Researcher: The target is the pyridoxamine 5'-phosphate oxidase putative domain-containing protein from Slackia, or possibly one domain of it.

Target sequence: MSRPQRMVSEERAVEILEKTHWGVLSMVDAQGRPYSTAVNAVYSPKEHCLYFHCAREGMRWKCLHDNPFVRYFAVANETIDGSRITTYYESVAVDGRARFLEDEDEVRRTIAFLTERLAPGEIERQPNILGACVKQVAMVRIDIESLSAKVNERQKNG

Starting minibinder sequence: SLEKVFQALAFLFLFLPFFFDDDDDDYYDDDDSDDEEEQLARAMRRFFREKVRSRGSAEVYGTEEAKERMKREMREFYEEYVRSR

Structure prediction before any mutation:
């Protein structure tokens, strides 16, 4: 094993993705400089991809149209233990390619998927909201090219 | 319809917090085609963004109380927008 002790399997990376609801998306702007913003990205186990939605405007919108290469980074279970001068955490990094969904039925399906994960029960409470949102969102799919995870967990041995 | 645009944006703005790009102070160059729904959407985005800039996100959508206040203000803005057309 050439990986550091805190690097773990792809299976663990998926586990961390499934328990997180947002992370930092890094993109490339028109000048070749990094641009980063938070997104509510949700992992789809069936398709092995990430989805998030955004407004059809702004720097994120522009960057993703110009350059599909992205890196997504998320942290779970973060806790600082100052007495031990350490941070316990779980993190996942995704390298991938972003693309906008163009098919309206696919957009509606993925809005429903994201809404149920990010705001459980709201589709049932507001049954017309999916139709209202279809025209207002840009749905982005990140096709995953690589995953990695890093963890520092509190040990439980006695 | 304009009411559907209002309902969608009020939901997206208040319940899905990373829907907007928080660092977007640079106005994205739009080729305005004068679609009524797009005009309303832009007006509502400007209204909401200004409230976040002036009050901070915590006072706009950081608590249930803040969200209810903002929902009322967005409704008032929408009604005035429609009335002025």

Modeller: All structures here are computed, and whether a substitution strengthens, weakens or maintains binding is likewise a prediction, not a measurement.

Researcher: What does Q7L do? The binder's Q7, in its first helix, only grazes target I129.

Modeller: It scores level with the starting design, which remains our template, the best design so far. Leucine also just brushes I129, so its extra hydrophobicity probably finds little to bury.

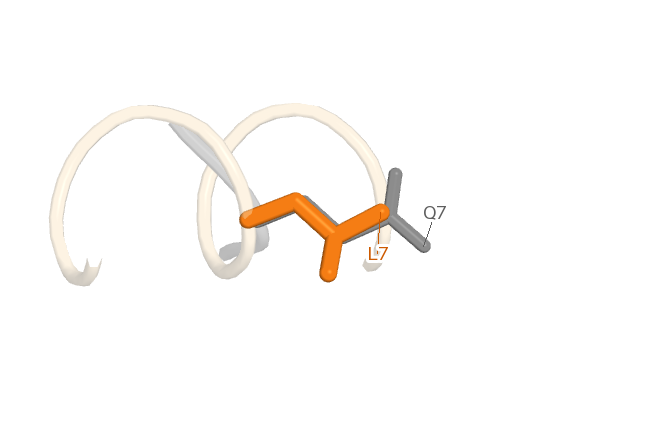
Q7L, with the old side chain gray and the new one orange; target residues, blue in these close-ups, are too distant to appear here. Dashes in these pictures mark polar contacts in a single prediction; a bond that most other predictions lack is treated as absent in the text.

Researcher: And F19I+E50S+T63S? Binder loop residue F19 lies against target H53, C54, A55 and V137, and its backbone hydrogen-bonds to A55 and R60. The binder's E50 and T63 make no lasting contact.

Modeller: The score hardly moves, and the template stays. Isoleucine loses the packing on target A55 but keeps the rest, including the backbone bonds, which may be enough. Neither serine engages the target.

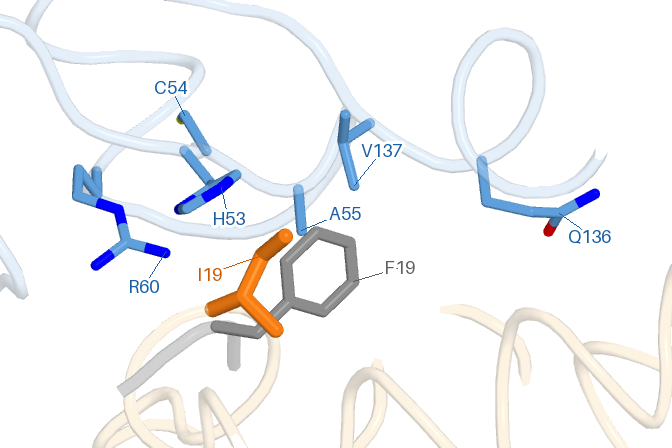
F19I with target H53, C54, A55, R60, Q136 and V137.

Researcher: Next is A8L+L9E+F19L. Besides changing F19, it replaces A8, which rests on target A132, C133 and Q136, and L9, which rests on Q136.

Modeller: This mutant scores below the template and has no reliable predicted pose. Leucine might crowd the space alanine fills between the helices, or glutamate might pack poorly, but no single substitution can be blamed.

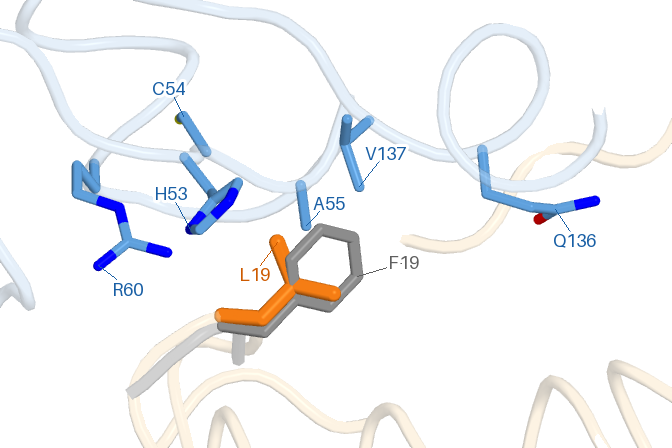
F19L with target H53, C54, A55, R60, Q136 and V137.

Researcher: What about L12R? The binder's L12 sits on target C133 and V137.

Modeller: It falls below the template, and its placement on the target is uncertain. A long, charged side chain is probably a poor substitute for leucine on that nonpolar patch.

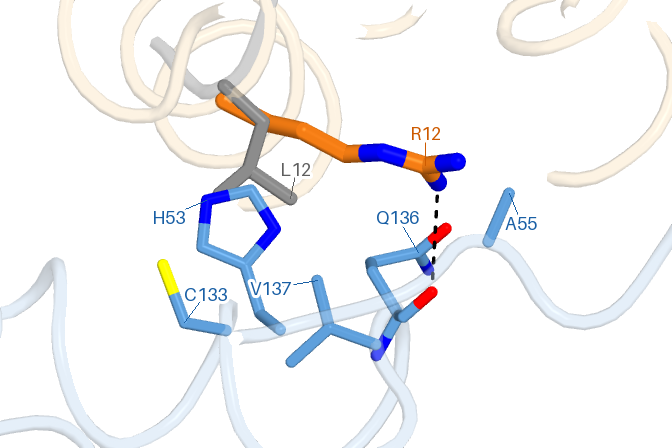
L12R with target H53, A55, C133, Q136 and V137.

Researcher: How does F15H fare? F15, in the binder's first helix, has no consistent contact with the target.

Modeller: It scores above the template and replaces it. Histidine makes no consistent contact either. Elsewhere, binder L12 gains target Q136 and binder D21 bonds to the backbone of target M59, while binder L16 and F20 lose target L118 and A55, respectively. These shifts don't clearly explain the gain.

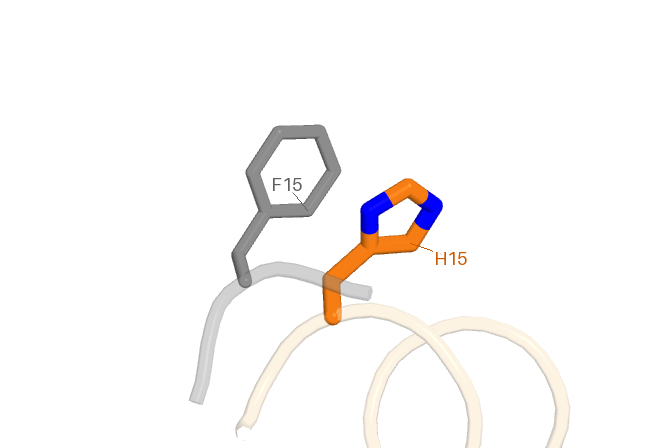
F15H, with no target residue near enough to draw.

Researcher: Now L16F+F18H+D24E, all in the binder's loop. L16 touches target H53. F18 lies on target W22, A38, V39 and N40, with a backbone bond to R60. D24 contacts target G58 and M59 and bonds to the M59 backbone.

Modeller: Together they score above the template, so all three carry forward. F16 spreads across target N40, H53, L114, T115 and L118. H18 keeps the old contacts and adds a backbone hydrogen bond to N40, while E24 only skims G58 and M59. Binder H15 now reaches target A119, although binder F19 loses its backbone bond to A55. The larger ring at 16 plausibly fills its site better, but the credit belongs to the set.

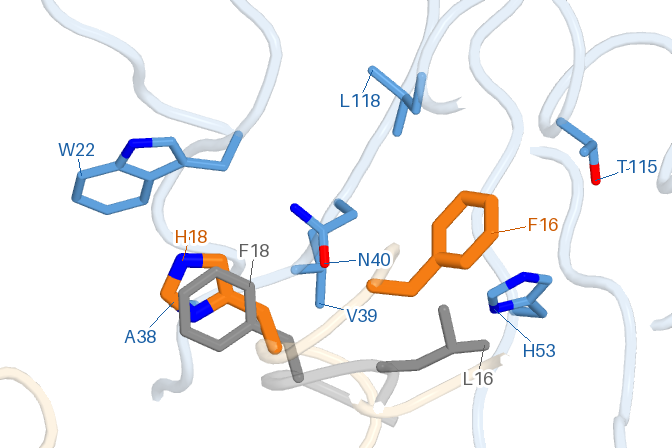
F18H and L16F with target W22, A38, V39, N40, H53, T115 and L118.

Researcher: What happens with F16R, replacing the ring that lies on target N40, H53, L114, T115 and L118?

Modeller: The mutant scores far below the template, with no dependable pose. Arginine would bring a charge against the target's leucines, where shedding its water is likely costly.

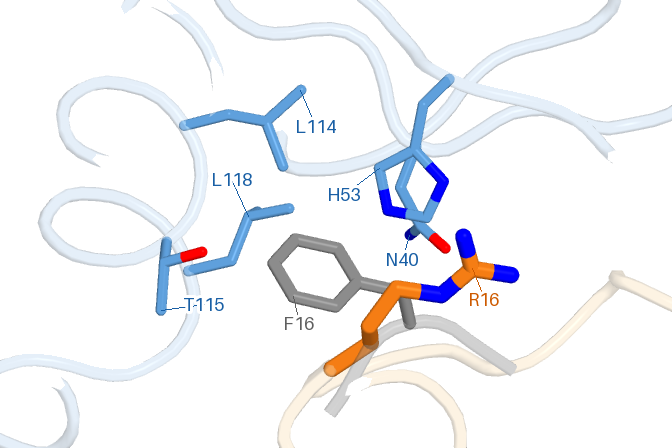
F16R with target N40, H53, L114, T115 and L118.

Researcher: And F16Y, which adds a hydroxyl to that same ring?

Modeller: It comes in below the template. Tyrosine keeps target H53, L114 and L118 and hydrogen-bonds to the side chain and backbone of T115. However, it loses N40, and binder H15 leaves target A119. The site seems to prefer a wholly nonpolar ring, even when a polar group finds partners.

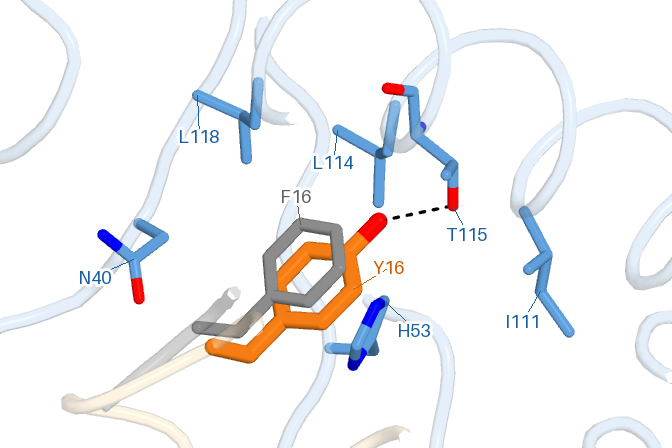
F16Y with target N40, H53, I111, L114, T115 and L118.

Researcher: What about L9F, where the binder's leucine leans on target Q136?

Modeller: The two score about alike, so leucine stays. Phenylalanine rests on the same glutamine and reaches nothing new, suggesting that extra bulk goes unused here.

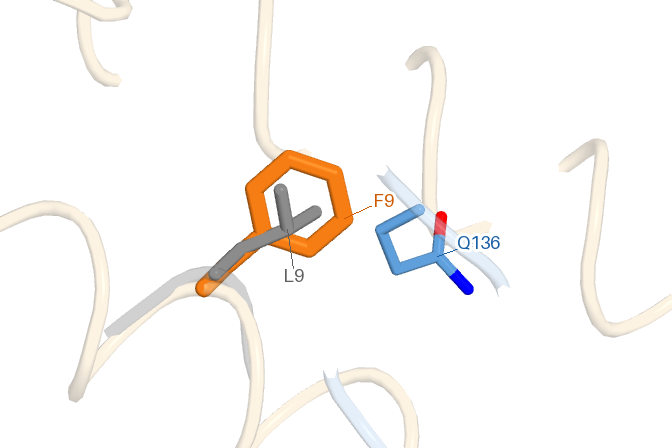
L9F with target Q136.

Researcher: Next, F19Y. The binder's F19 currently touches target H53, C54, A55 and V137, with a backbone bond to R60.

Modeller: This one scores above the template and takes its place. Tyrosine gives up H53, keeps the other contacts and adds a hydrogen bond to the backbone of target Q136. The hydroxyl probably anchors the far end of the ring, tying the binder's loop to that target helix.

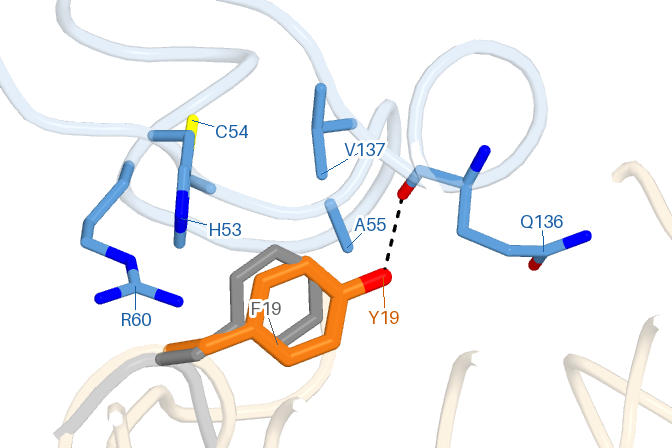
F19Y with target H53, C54, A55, R60, Q136 and V137.

Researcher: What does E24D do? It restores the starting residue where the binder's glutamate just grazes target M59.

Modeller: It scores on a par with the template, which keeps E24. Aspartate is equally marginal against M59. This suggests that the earlier triple mutant owed its gain mainly to positions 16 and 18, singly or together.

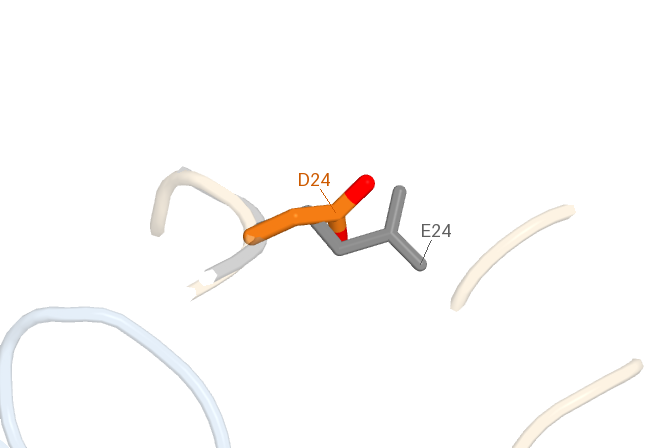
E24D, with no target residue near enough to draw.

Researcher: Consider K4L+Q7H+L12M in the binder's first helix. K4 and Q7 lightly brush target A132 and I129, respectively, and L12 sits on target C133 and V137.

Modeller: That combination lands far below the template. L4 settles onto target A132, H7 stays marginal, and M12 trades target C133 for H53. Binder L9 loses target Q136, and binder F16 loses target N40 and L114. The helix may sit differently and unsettle F16, but the substitutions' effects can't be separated.

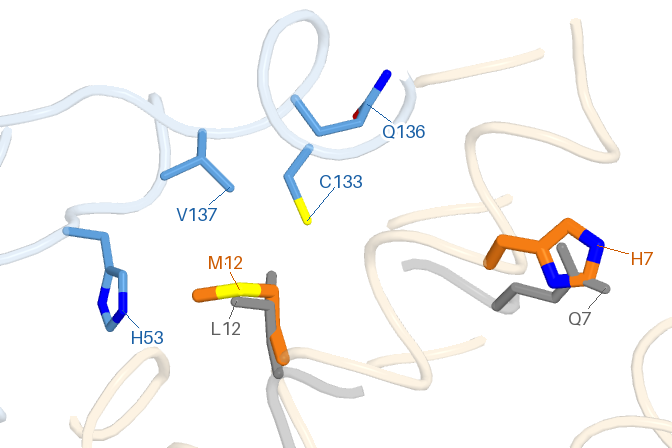
L12M and Q7H with target H53, C133, Q136 and V137.

Researcher: How about Y19I? The binder's tyrosine lies on target C54, A55 and V137, and bonds to R60 and the Q136 backbone.

Modeller: It scores below the template. Isoleucine keeps the packing and the R60 bond and adds target H53, but cannot bond to Q136. Binder F16 also loses target N40 and L114, and binder H18 loses target W22. Isoleucine was tolerated earlier in place of phenylalanine, so tyrosine's advantage likely comes from its hydroxyl.

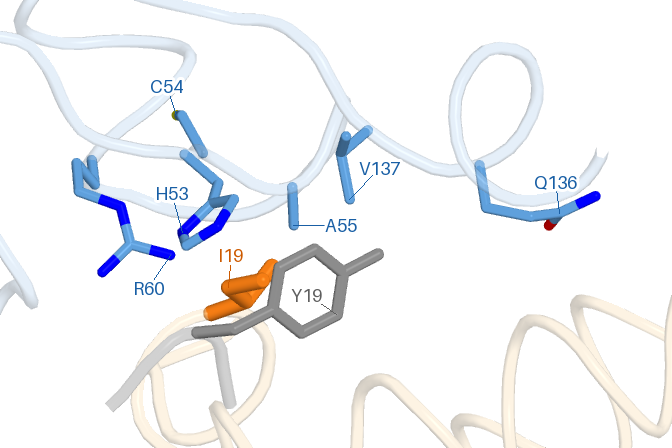
Y19I with target H53, C54, A55, R60, Q136 and V137.

Researcher: And D23Y? In this template, binder loop residue D23 rests on target Y35 and M59, and its backbone hydrogen-bonds to both.

Modeller: The score drops far below the template's. Tyrosine touches only target T37, and those bonds disappear. Neighboring binder D22 also loses target G58 and its bond to the M59 backbone. The bulky ring probably forces this stretch of loop out of position.

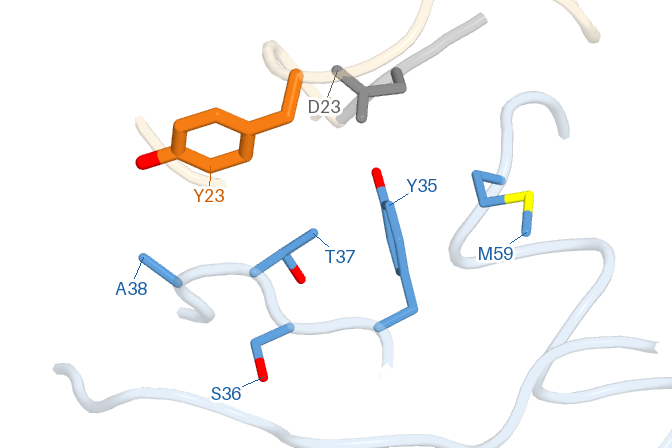
D23Y with target Y35, S36, T37, A38 and M59.

Researcher: What about H18N? The binder's H18 covers target W22, A38, V39 and N40, with backbone bonds to N40 and R60.

Modeller: Asparagine scores far below the template. It still hydrogen-bonds to target N40 and R60, but no longer reaches W22. Binder F16 slips off target N40 and L114, and binder H15 off target A119. Both phenylalanine and histidine reach W22, so a ring seems to supply packing that a small amide cannot.

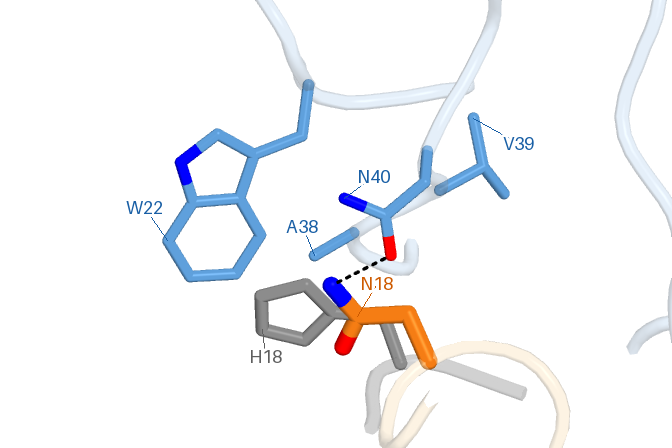
H18N with target W22, A38, V39 and N40.

Researcher: Now L12R+D23N+R45Y. L12 sits on target C133 and V137, and D23 holds target Y35 and M59. R45, in the binder's second helix, touches target A55, forms a salt bridge with E57 and hydrogen-bonds to Q136.

Modeller: They score below the template. R12 hydrogen-bonds to target H53, T115 and the I129 backbone but leaves V137. N23 retains only packing on target Y35, and Y45 touches target E57 without a salt bridge. The new bonds apparently don't repay the losses. L12R also scored lower alone, though any of the three could contribute here.

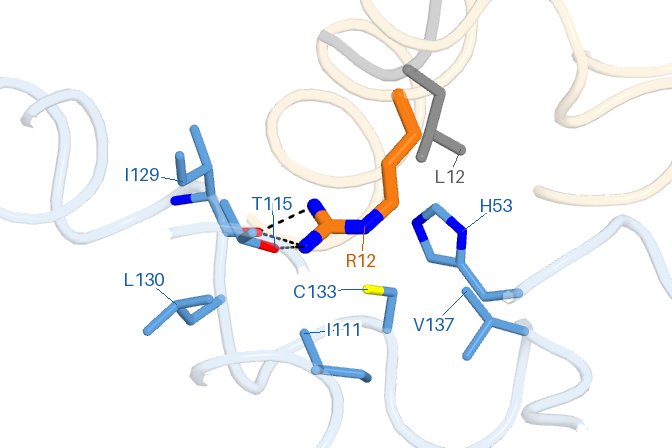
L12R with target H53, I111, T115, I129, L130, C133 and V137.

Researcher: What does A41S do? A41, in the binder's second helix, makes only glancing contact with target Q136.

Modeller: It scores roughly even with the template, so alanine stays. Serine hydrogen-bonds to Q136, but a bond at the interface's edge may do little more than replace one with water.

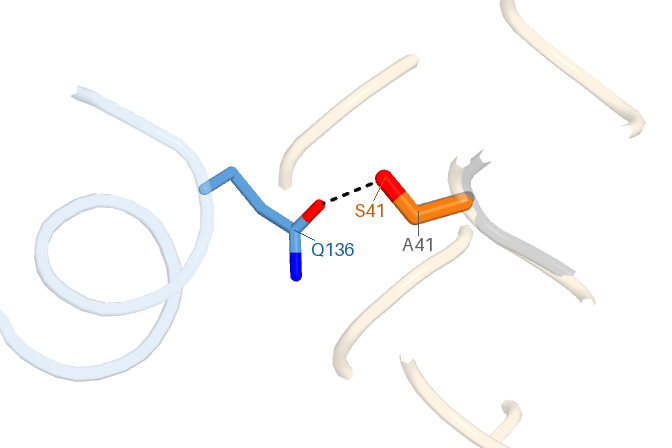
A41S with target Q136.

Researcher: Which design is best overall?

Modeller: The one carrying F15H+L16F+F18H+F19Y+D24E. It scores far above the starting design, and its interface is predicted with confidence.

Final sequence: SLEKVFQALAFLFLHFPHYFDDDEDDYYDDDDSDDEEEQLARAMRRFFREKVRSRGSAEVYGTEEAKERMKREMREFYEEYVRSR

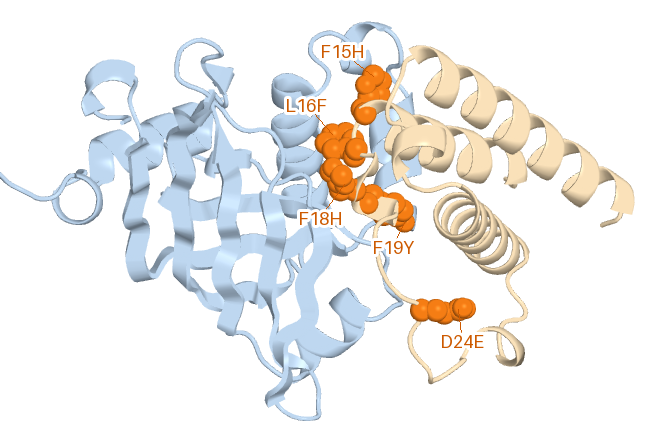
The final complex, with the target pale blue, the binder pale orange and side chains that differ from the start shown as orange spheres.

Researcher: So what does this target want from a binder?

Modeller: The predictions favor a largely nonpolar face on the binder's first helix, with A8, L9, F11 and L12 against the target's helical surface around T115, I129 and C133 to V137. Histidine is preferred over phenylalanine at binder position 15 and ends up beside target A119 and E122.

In the binder's loop, they favor three rings with different jobs: nonpolar F16 against target L114 and L118, H18 reaching target W22, and Y19 bonding to the backbone of target Q136. Binder D22 and D23 then hold target Y35 and the G58 to R60 stretch, including a salt bridge from D22 to R60. In the second helix, binder R42, R45 and R49 pair with target E57, though none is tested alone.

The predictions disfavor arginine at binder positions 12 and 16, a hydroxyl on the ring at 16, a small amide at 18, isoleucine in place of Y19 and a bulky ring at 23. The single substitutions at peripheral positions 7, 9, 24 and 41 make little difference, and an added hydrogen bond appears to help only when the surrounding packing largely survives.